Mutating a nanobody against a DUF1033 protein

The starting design is a nanobody of 115 residues that sits with its CDR loops and part of its framework against a DUF1033 domain-containing protein from Granulicatella balaenopterae. All structures and binding outcomes here are computed, and none has been tested by experiment.

Target sequence: MFQVKVMRGYSEPWWFFEDWQEDVINSQSYQGLATAKIAFNQLKEEYKVQFDHMKAKNNYCIAFWNDNDIEFCEECDDDVQIFTGILIVDQNNQLVIEKEVGEKSVKES

Starting nanobody: QVQLVESGGGLVQAGGSLRLSCAASGFTDDDRMVAWYRQAPGKEREWVAAIIVSYGAKKYADSVKGRFTISRDNAKNTVYLQMNSLKPEDTAVYYCYVYKDSEYWGQGTQVTVSA

Structure prediction before any mutation:
Amino acid sequence: MFQVKVMRGYSEPWWFFEDWQEDVINSQSYQGLATAKIAFNQLKEEYKVQFDHMKAKNNYCIAFWNDNDIEFCEECDDDVQIFTGILIVDQNNQLVIEKEVGEKSVKES
Amino acid sequence: QVQLVESGGGLVQAGGSLRLSCAASGFTDDDRMVAWYRQAPGKEREWVAAIIVSYGAKKYADSVKGRFTISRDNAKNTVYLQMNSLKPEDTAVYYCYVYKDSEYWGQGTQVTVSA
């Protein structure tokens, strides 16, 4: 089972702060990775239109933002950039990573 | 080689303050997350606070909000944990943790808060 998650918060989605799941604003479950990838790619294309900037850590962990989406963070005592993140995780909330051609990978069982 | 050196631990009375430091070497940029964890005897290791070094976004565990402040000095490659209003339950070994593609842990520094 795989989940496509949308996150919104003060940092890119790939840092995985201890409380990172509190930033999740949407989560959809899929039985197989292939269907999760289709759903992820649909979100990616939608967000590429909605946001001015995009940065990816890997194929299935991407941050989007607009420069004007700024919020005061009390814990930071400063204004911070708001990020919207999308990612695929497995049933253990581990990030799905796709290796480059020619690299060995650990397959999920 | 990545190295983390914690300092600033010690013995302090309840209500007192300590400032922990985590000096890092071997990183080539500021694109990393630094966190503090602590472990009391017989307890699980507990997250305390975290900061994204490049732009300063911060988070705190509920048990320390308002009392602890995480900060950075990028010129010195050092992250600080200012611990105010210390309580006996803050007694633990405090570990510096860094995430940048891999995980890195410091050796830990003892903080003891006496009643």

Numbering runs sequentially along each chain, without an antibody scheme. The nanobody mainly grips a target loop bearing W15 and F17. Binder residues D31, M33, I52 and Y99 lie against W15, while M33, A50, I52 and K59 meet F17. In CDR2, Y55 contacts target S11, E12 and F83, and A57 touches target Y10. Salt bridges join binder K59 to target D19 and D23, binder K65 to target E75, and binder D101 to target K57. Framework residues Y37 and W47 meet target E18.

Each mutant is compared with the parent sequence, meaning the best design so far. Mutations always refer to the binder.

The first mutant, G56->D with K58->A in CDR2, is predicted to reduce affinity for the target. The glycine only grazes target C76, whereas aspartate brings a negative charge close to target D78. Alanine also gives up most of the lysine's packing against C76. Both repulsion and lost contact may contribute.

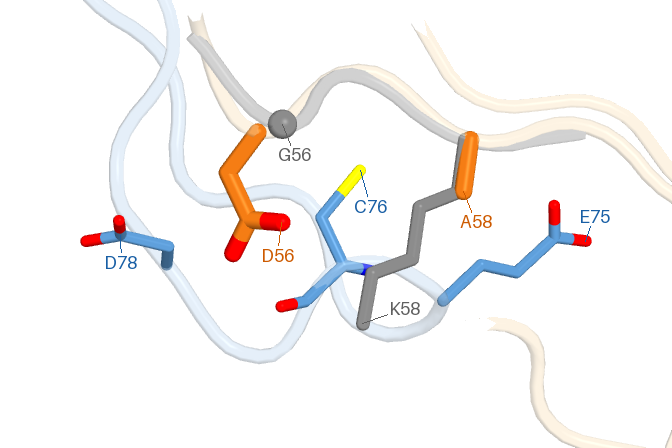
G56->D and K58->A near target E75, C76 and D78, with old side chains gray, new ones orange and target residues blue. Only one of the repeated predictions is pictured each time, with dashes for its possible hydrogen bonds; the text counts only contacts that most of the models share.

The mutant with Y55->Q and A57->E performs far worse than the parent sequence in the prediction, and no reliable pose emerges. Glutamine removes a ring that rests on target S11, E12 and F83 and hydrogen bonds to E12. Glutamate introduces a charge where alanine meets target Y10, which could be costly to bury.

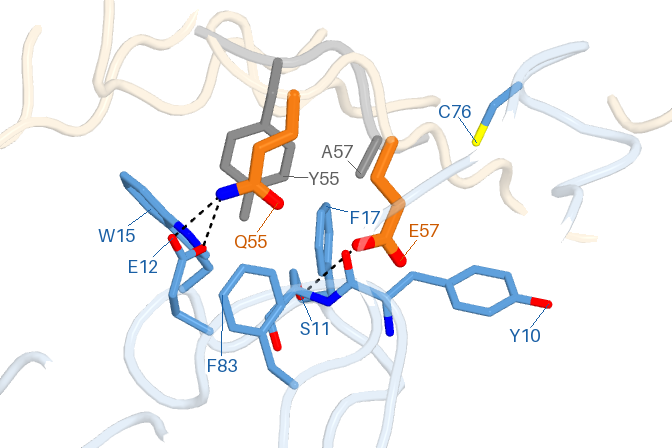
Y55->Q and A57->E with target Y10, S11, E12 and F83.

With Y55->F and K59->S, the predicted strength of binding shrinks sharply, and the nanobody cannot be placed with confidence. Phenylalanine keeps the ring but has no hydroxyl to offer target E12. Serine is too short to replace the lysine on target F17 and has no charge for D19 and D23. Either loss could be responsible.

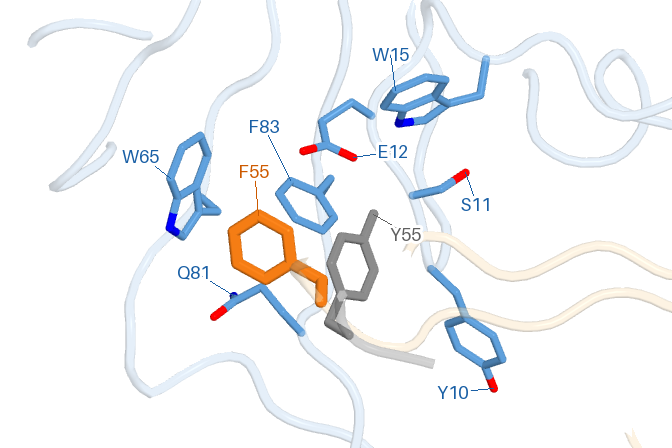
Y55->F with target S11, E12 and F83.

Combining D31->S in CDR1 with D101->Y in CDR3 makes modelled binding much weaker, again without a dependable pose. In the parent, D31 lies against target W15 and D101 pairs with target K57. Removing both acids may leave that lysine without a partner.

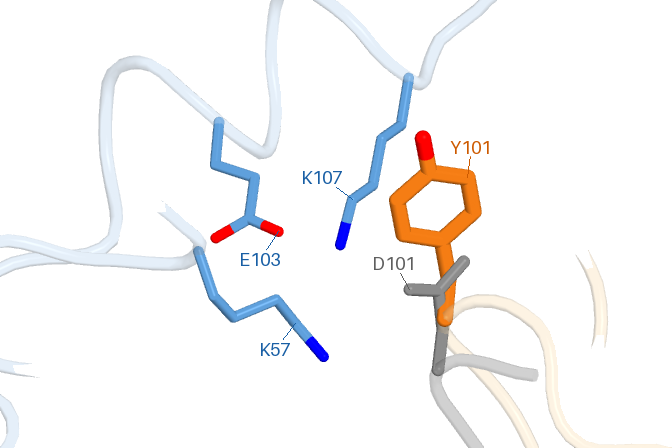
D101->Y with target K57, E103 and K107.

The binder with D31->Y and R32->I is expected to bind far less avidly than the parent. Two charged CDR1 residues, one resting on target W15 and the other just brushing it, become bulky and uncharged. The pose is too uncertain to show why they fare poorly.

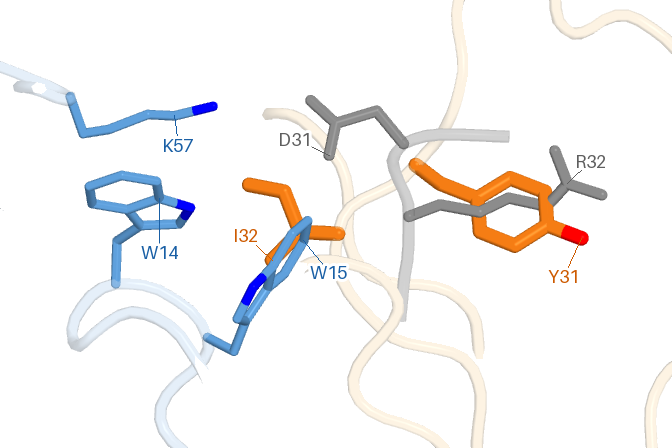
D31->Y and R32->I laid onto the earlier design's pose, near target W14, W15 and K57.

In the mutant with K59->H and Y99->K, the computed bond with the target is weaker than in the parent. Histidine still covers target F17 but loses the salt bridges to D19 and D23. In CDR3, lysine trades the tyrosine's packing on target W15 for a hydrogen bond to its backbone. The lost charge pairs are a plausible cause, though the two mutations are not separated.

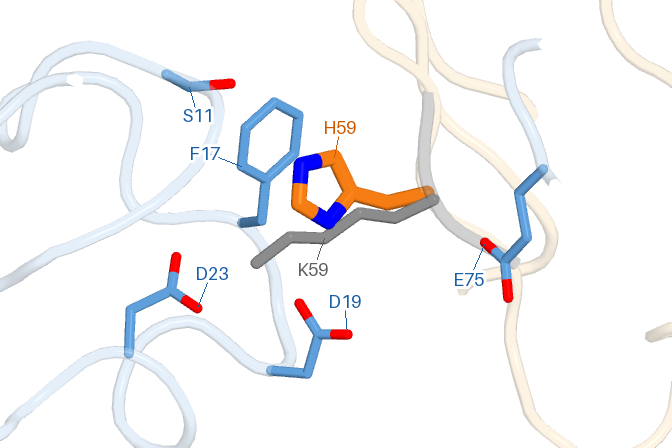
K59->H with target F17, D19 and D23.

The pair R32->L and I52->P is predicted to reduce affinity greatly, leaving no trustworthy pose. R32 has little contact to lose, but I52 spans target W15 and F17. Proline restricts the backbone and lacks an amide hydrogen, so it may distort CDR2 as well as removing that packing.

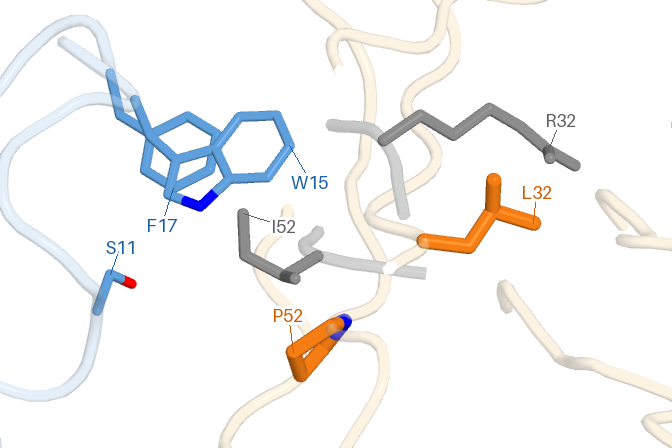
R32->L and I52->P with target S11, W15 and F17.

The mutant carrying A50->N and I52->L performs far worse than the parent in the model. Asparagine still meets target F17, and leucine keeps W15 and F17 while adding S11. However, binder Y55 loses its contact with S11, and binder K59 comes off F17. A polar amide may suit the aromatic surface poorly, or leucine's different branching may displace its neighbours.

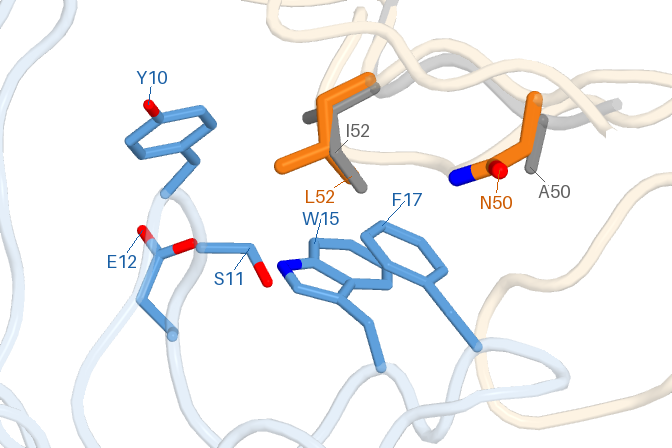
A50->N and I52->L with target S11, W15 and F17.

With I52->V and D101->Y, predicted binding strength falls steeply. Valine retains the contacts with target W15 and F17. The tyrosine, however, finds no lasting partner in place of the salt bridge to target K57, and binder D31 slips off W15. Both mutants containing D101->Y fare badly, which suggests that the acid is useful in this parent.

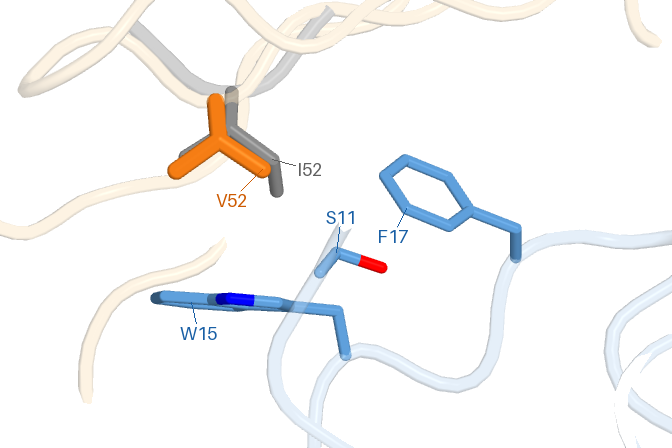
I52->V with target S11, W15 and F17.

Together, D31->A and Y99->G make computed binding much weaker, and no convincing pose is found. Both original side chains rest on target W15, so shrinking them probably uncovers much of the tryptophan. Glycine may also loosen CDR3.

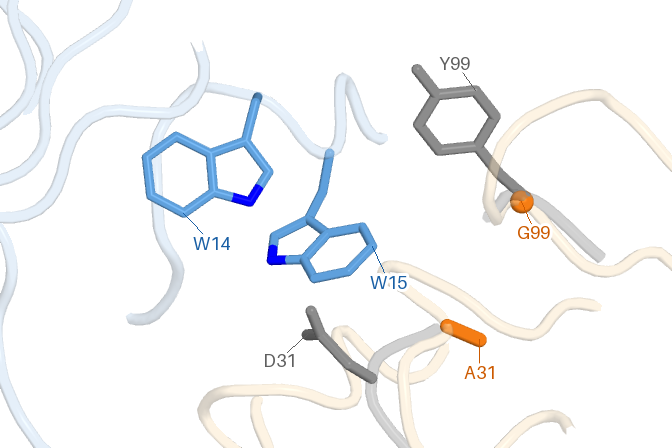
D31->A and Y99->G laid onto the earlier design's pose, near target W14 and W15.

The binder with R32->Y and I52->V is expected to bind about as avidly as the parent, which is retained. Tyrosine skims target W15 just as arginine does, and valine keeps W15 and F17. Elsewhere, binder D31 gains a salt bridge to target K55, binder Y55 a hydrogen bond to W15, and binder K59 packing on D19. These extra contacts bring no clear benefit.

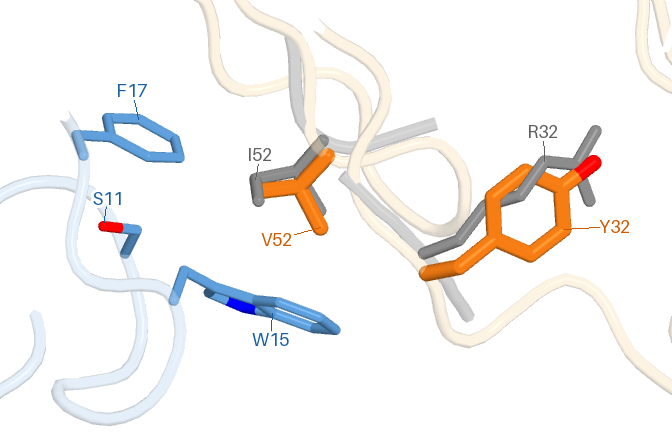
R32->Y and I52->V with target S11, W15 and F17.

In the mutant with I52->V and G56->N, the modelled bond is about as strong as in the parent, so neither mutation is kept. Valine again preserves the aromatic contacts, and asparagine hydrogen bonds to target D78, where aspartate earlier met a like charge. Valine now appears tolerable at position 52, which points to D101->Y as the likelier cause of their poor showing together.

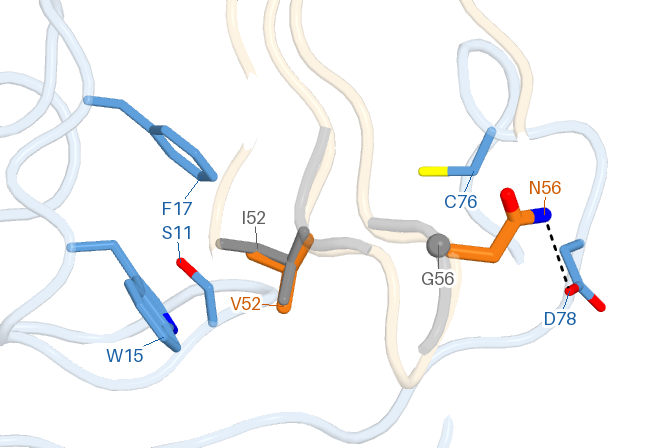
I52->V and G56->N with target W15, F17, C76 and D78.

The pair I51->F and Y99->M is predicted to lower affinity. Position 51 makes no stable target contact with either side chain, and methionine still lies on target W15. The surroundings change more. Binder D31 leaves W15, pairing with target K55 but approaching the like charge of E12. Binder Y37 loses its hydrogen bond to target E18, and binder D101 its salt bridge to target K57. Either mutation might be shifting the fit.

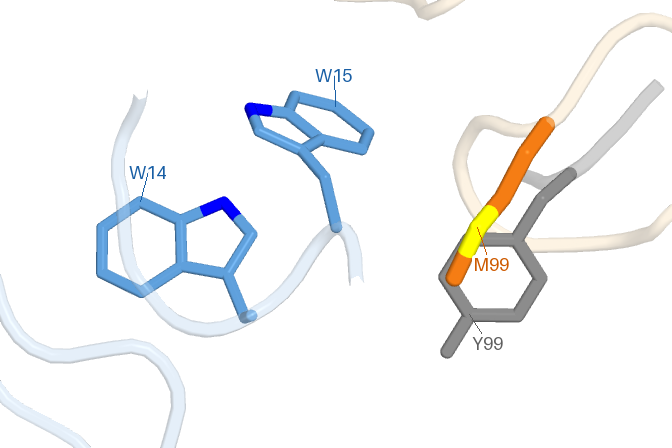
Y99->M with target W14 and W15.

The mutant with Y55->M and D101->E performs worse than the parent in the calculation. Methionine keeps target F83 but loses S11 and E12, including the hydrogen bond. Glutamate hardly reaches target K57 despite retaining the charge, a reminder that a salt bridge also depends on geometry.

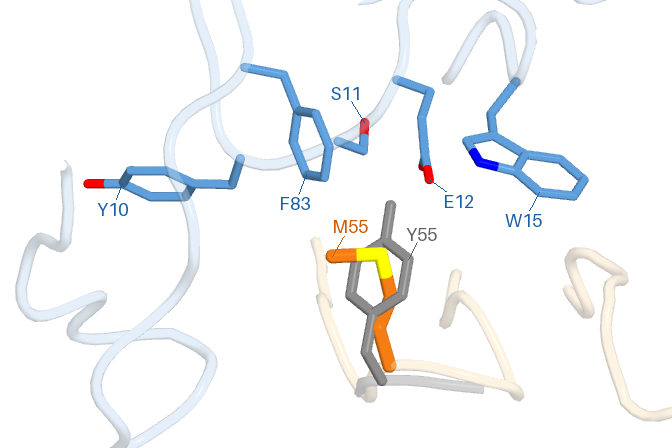
Y55->M with target S11, E12 and F83.

With R32->W and M33->W, the expected strength of binding drops sharply, and the pose becomes unreliable. M33 is a flexible side chain fitted against both target W15 and F17. A rigid tryptophan may not fit there, particularly with another added beside it.

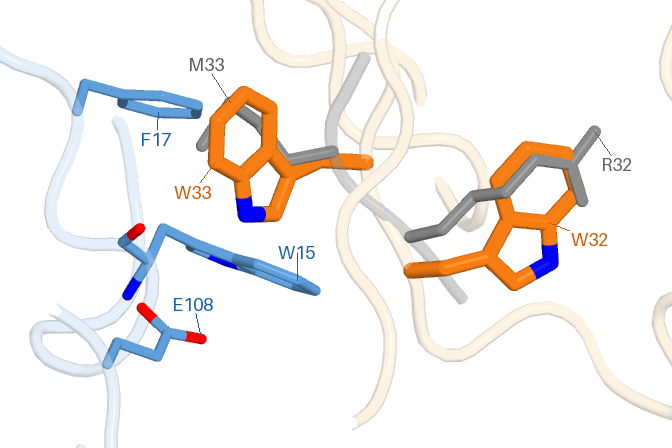
R32->W and M33->W with target W15, F17 and E108.

Combining Y55->I with K58->M makes predicted binding weaker. Isoleucine holds only target S11, giving up E12 and F83. Methionine makes less contact with target C76 than lysine does, and binder Y60 comes away from target E75. Hydrophobic character alone seems insufficient to replace these two side chains.

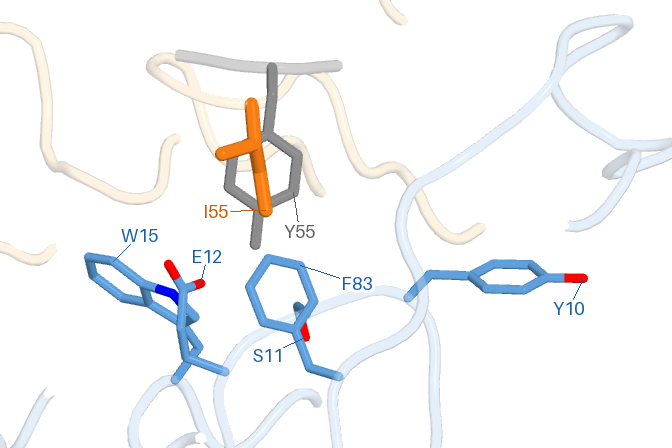
Y55->I with target S11, E12 and F83.

The binder with A57->Y and Y99->K is expected to bind more avidly than the parent, and it becomes the new parent sequence. Where alanine touches only target Y10, tyrosine reaches Y10, S11, F17, C73 and C76. Lysine maintains the packing on target W15. Binder I52 gains contact with S11 as Y55 loses it, and binder K59 loses its salt bridge to target D23. Filling the space around position 57 is the likeliest source of the gain, although that mutation is not tried alone.

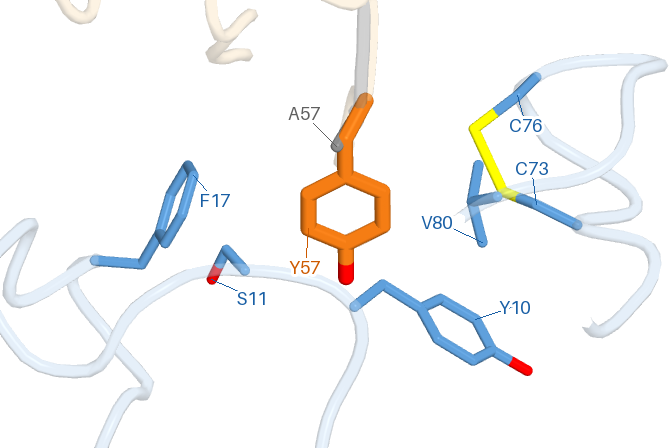
A57->Y with target Y10, S11, F17, C73 and C76.

In the mutant with K59->E and K99->M, the computed bond is weaker than in this new parent. Both replacements keep their packing, on target F17 and W15 respectively. Glutamate, however, turns the salt bridge with target D19 into a meeting of like charges, which probably accounts for some of the decline.

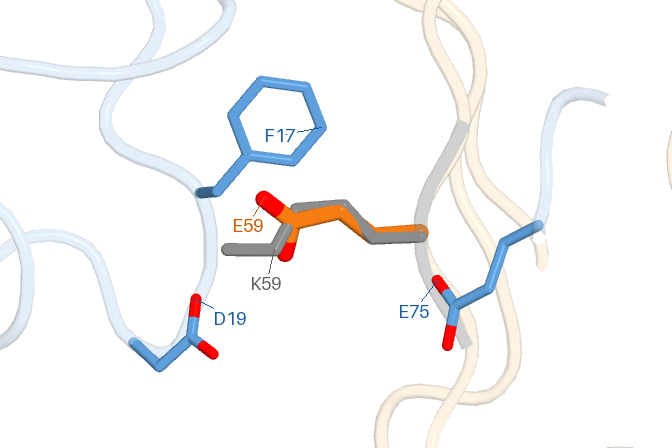
K59->E with target F17, D19 and E75.

The pair A50->V and Y55->H is predicted to enhance affinity, and both mutations are carried forward. Valine offers target F17 a larger nonpolar surface, and binder A35, Y37 and W47 now close around that ring too. Histidine keeps the hydrogen bond to target E12 and the packing on F83. Some contacts lapse: binder D31 leaves W15, I52 leaves F17, and Y57 leaves S11. A better seat for F17 may outweigh these losses, but the two mutations share the credit.

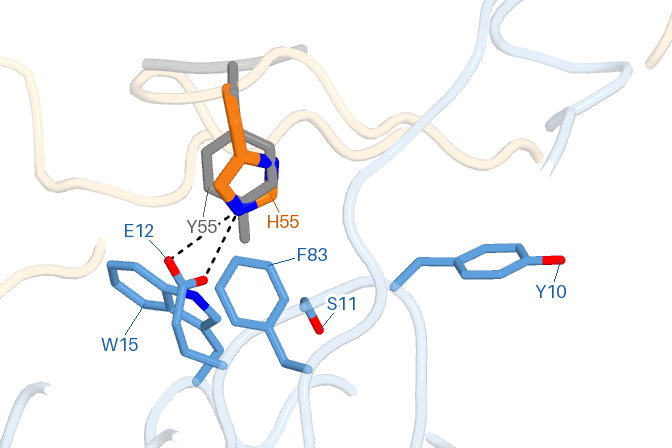
Y55->H with target S11, E12 and F83.

This mutant is the best design overall. It carries A50->V, Y55->H, A57->Y and Y99->K, and its confidently modelled interface is predicted to be far better than the starting one.

Final nanobody: QVQLVESGGGLVQAGGSLRLSCAASGFTDDDRMVAWYRQAPGKEREWVAVIIVSHGYKKYADSVKGRFTISRDNAKNTVYLQMNSLKPEDTAVYYCYVKKDSEYWGQGTQVTVSA

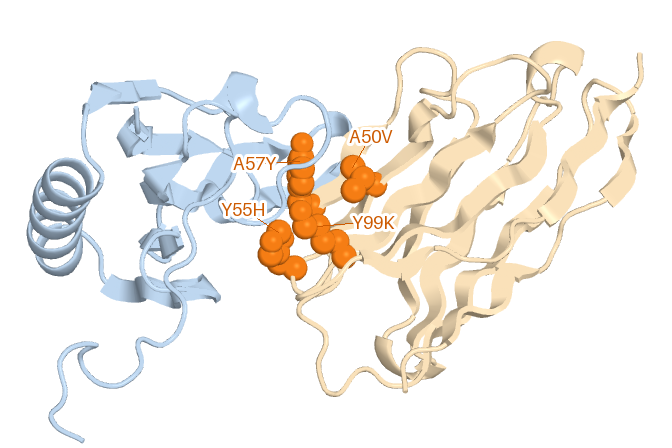
The final complex, with the target pale blue, the binder pale orange and side chains that differ from the start as orange spheres.

The predictions favor a binder that encloses target W15 and F17 with closely fitting side chains. In the final design, binder M33, A35, Y37, W47 and V50 surround F17, while M33, I52 and K99 cover W15, with K99 also hydrogen bonding to its backbone. Position 50 appears to suit a small nonpolar residue, and position 52 isoleucine or valine. Position 57 has room for an aromatic ring against target Y10, C73 and C76. At position 55, the favored residues are tyrosine and histidine, rings that can both rest on target F83 and donate a hydrogen bond to E12.

Around this core, binder Y37 hydrogen bonds to target E18, and K58, Y60 and K65 lie against the helical patch at target E75 and C76. The models also favor an acid facing the target's lysines, a role played first by binder D101 and finally by D31, which pairs with target K55 and K57. Lysine at binder position 59 fares better than its replacements, though it makes no steady contact in the final model.

Because every mutation comes with a partner, the cautions are inferences. The predictions argue against acids facing target D19 or D78, against extra bulk at binder position 33 or proline at 52, and against stripping away the side chains that cover target W15.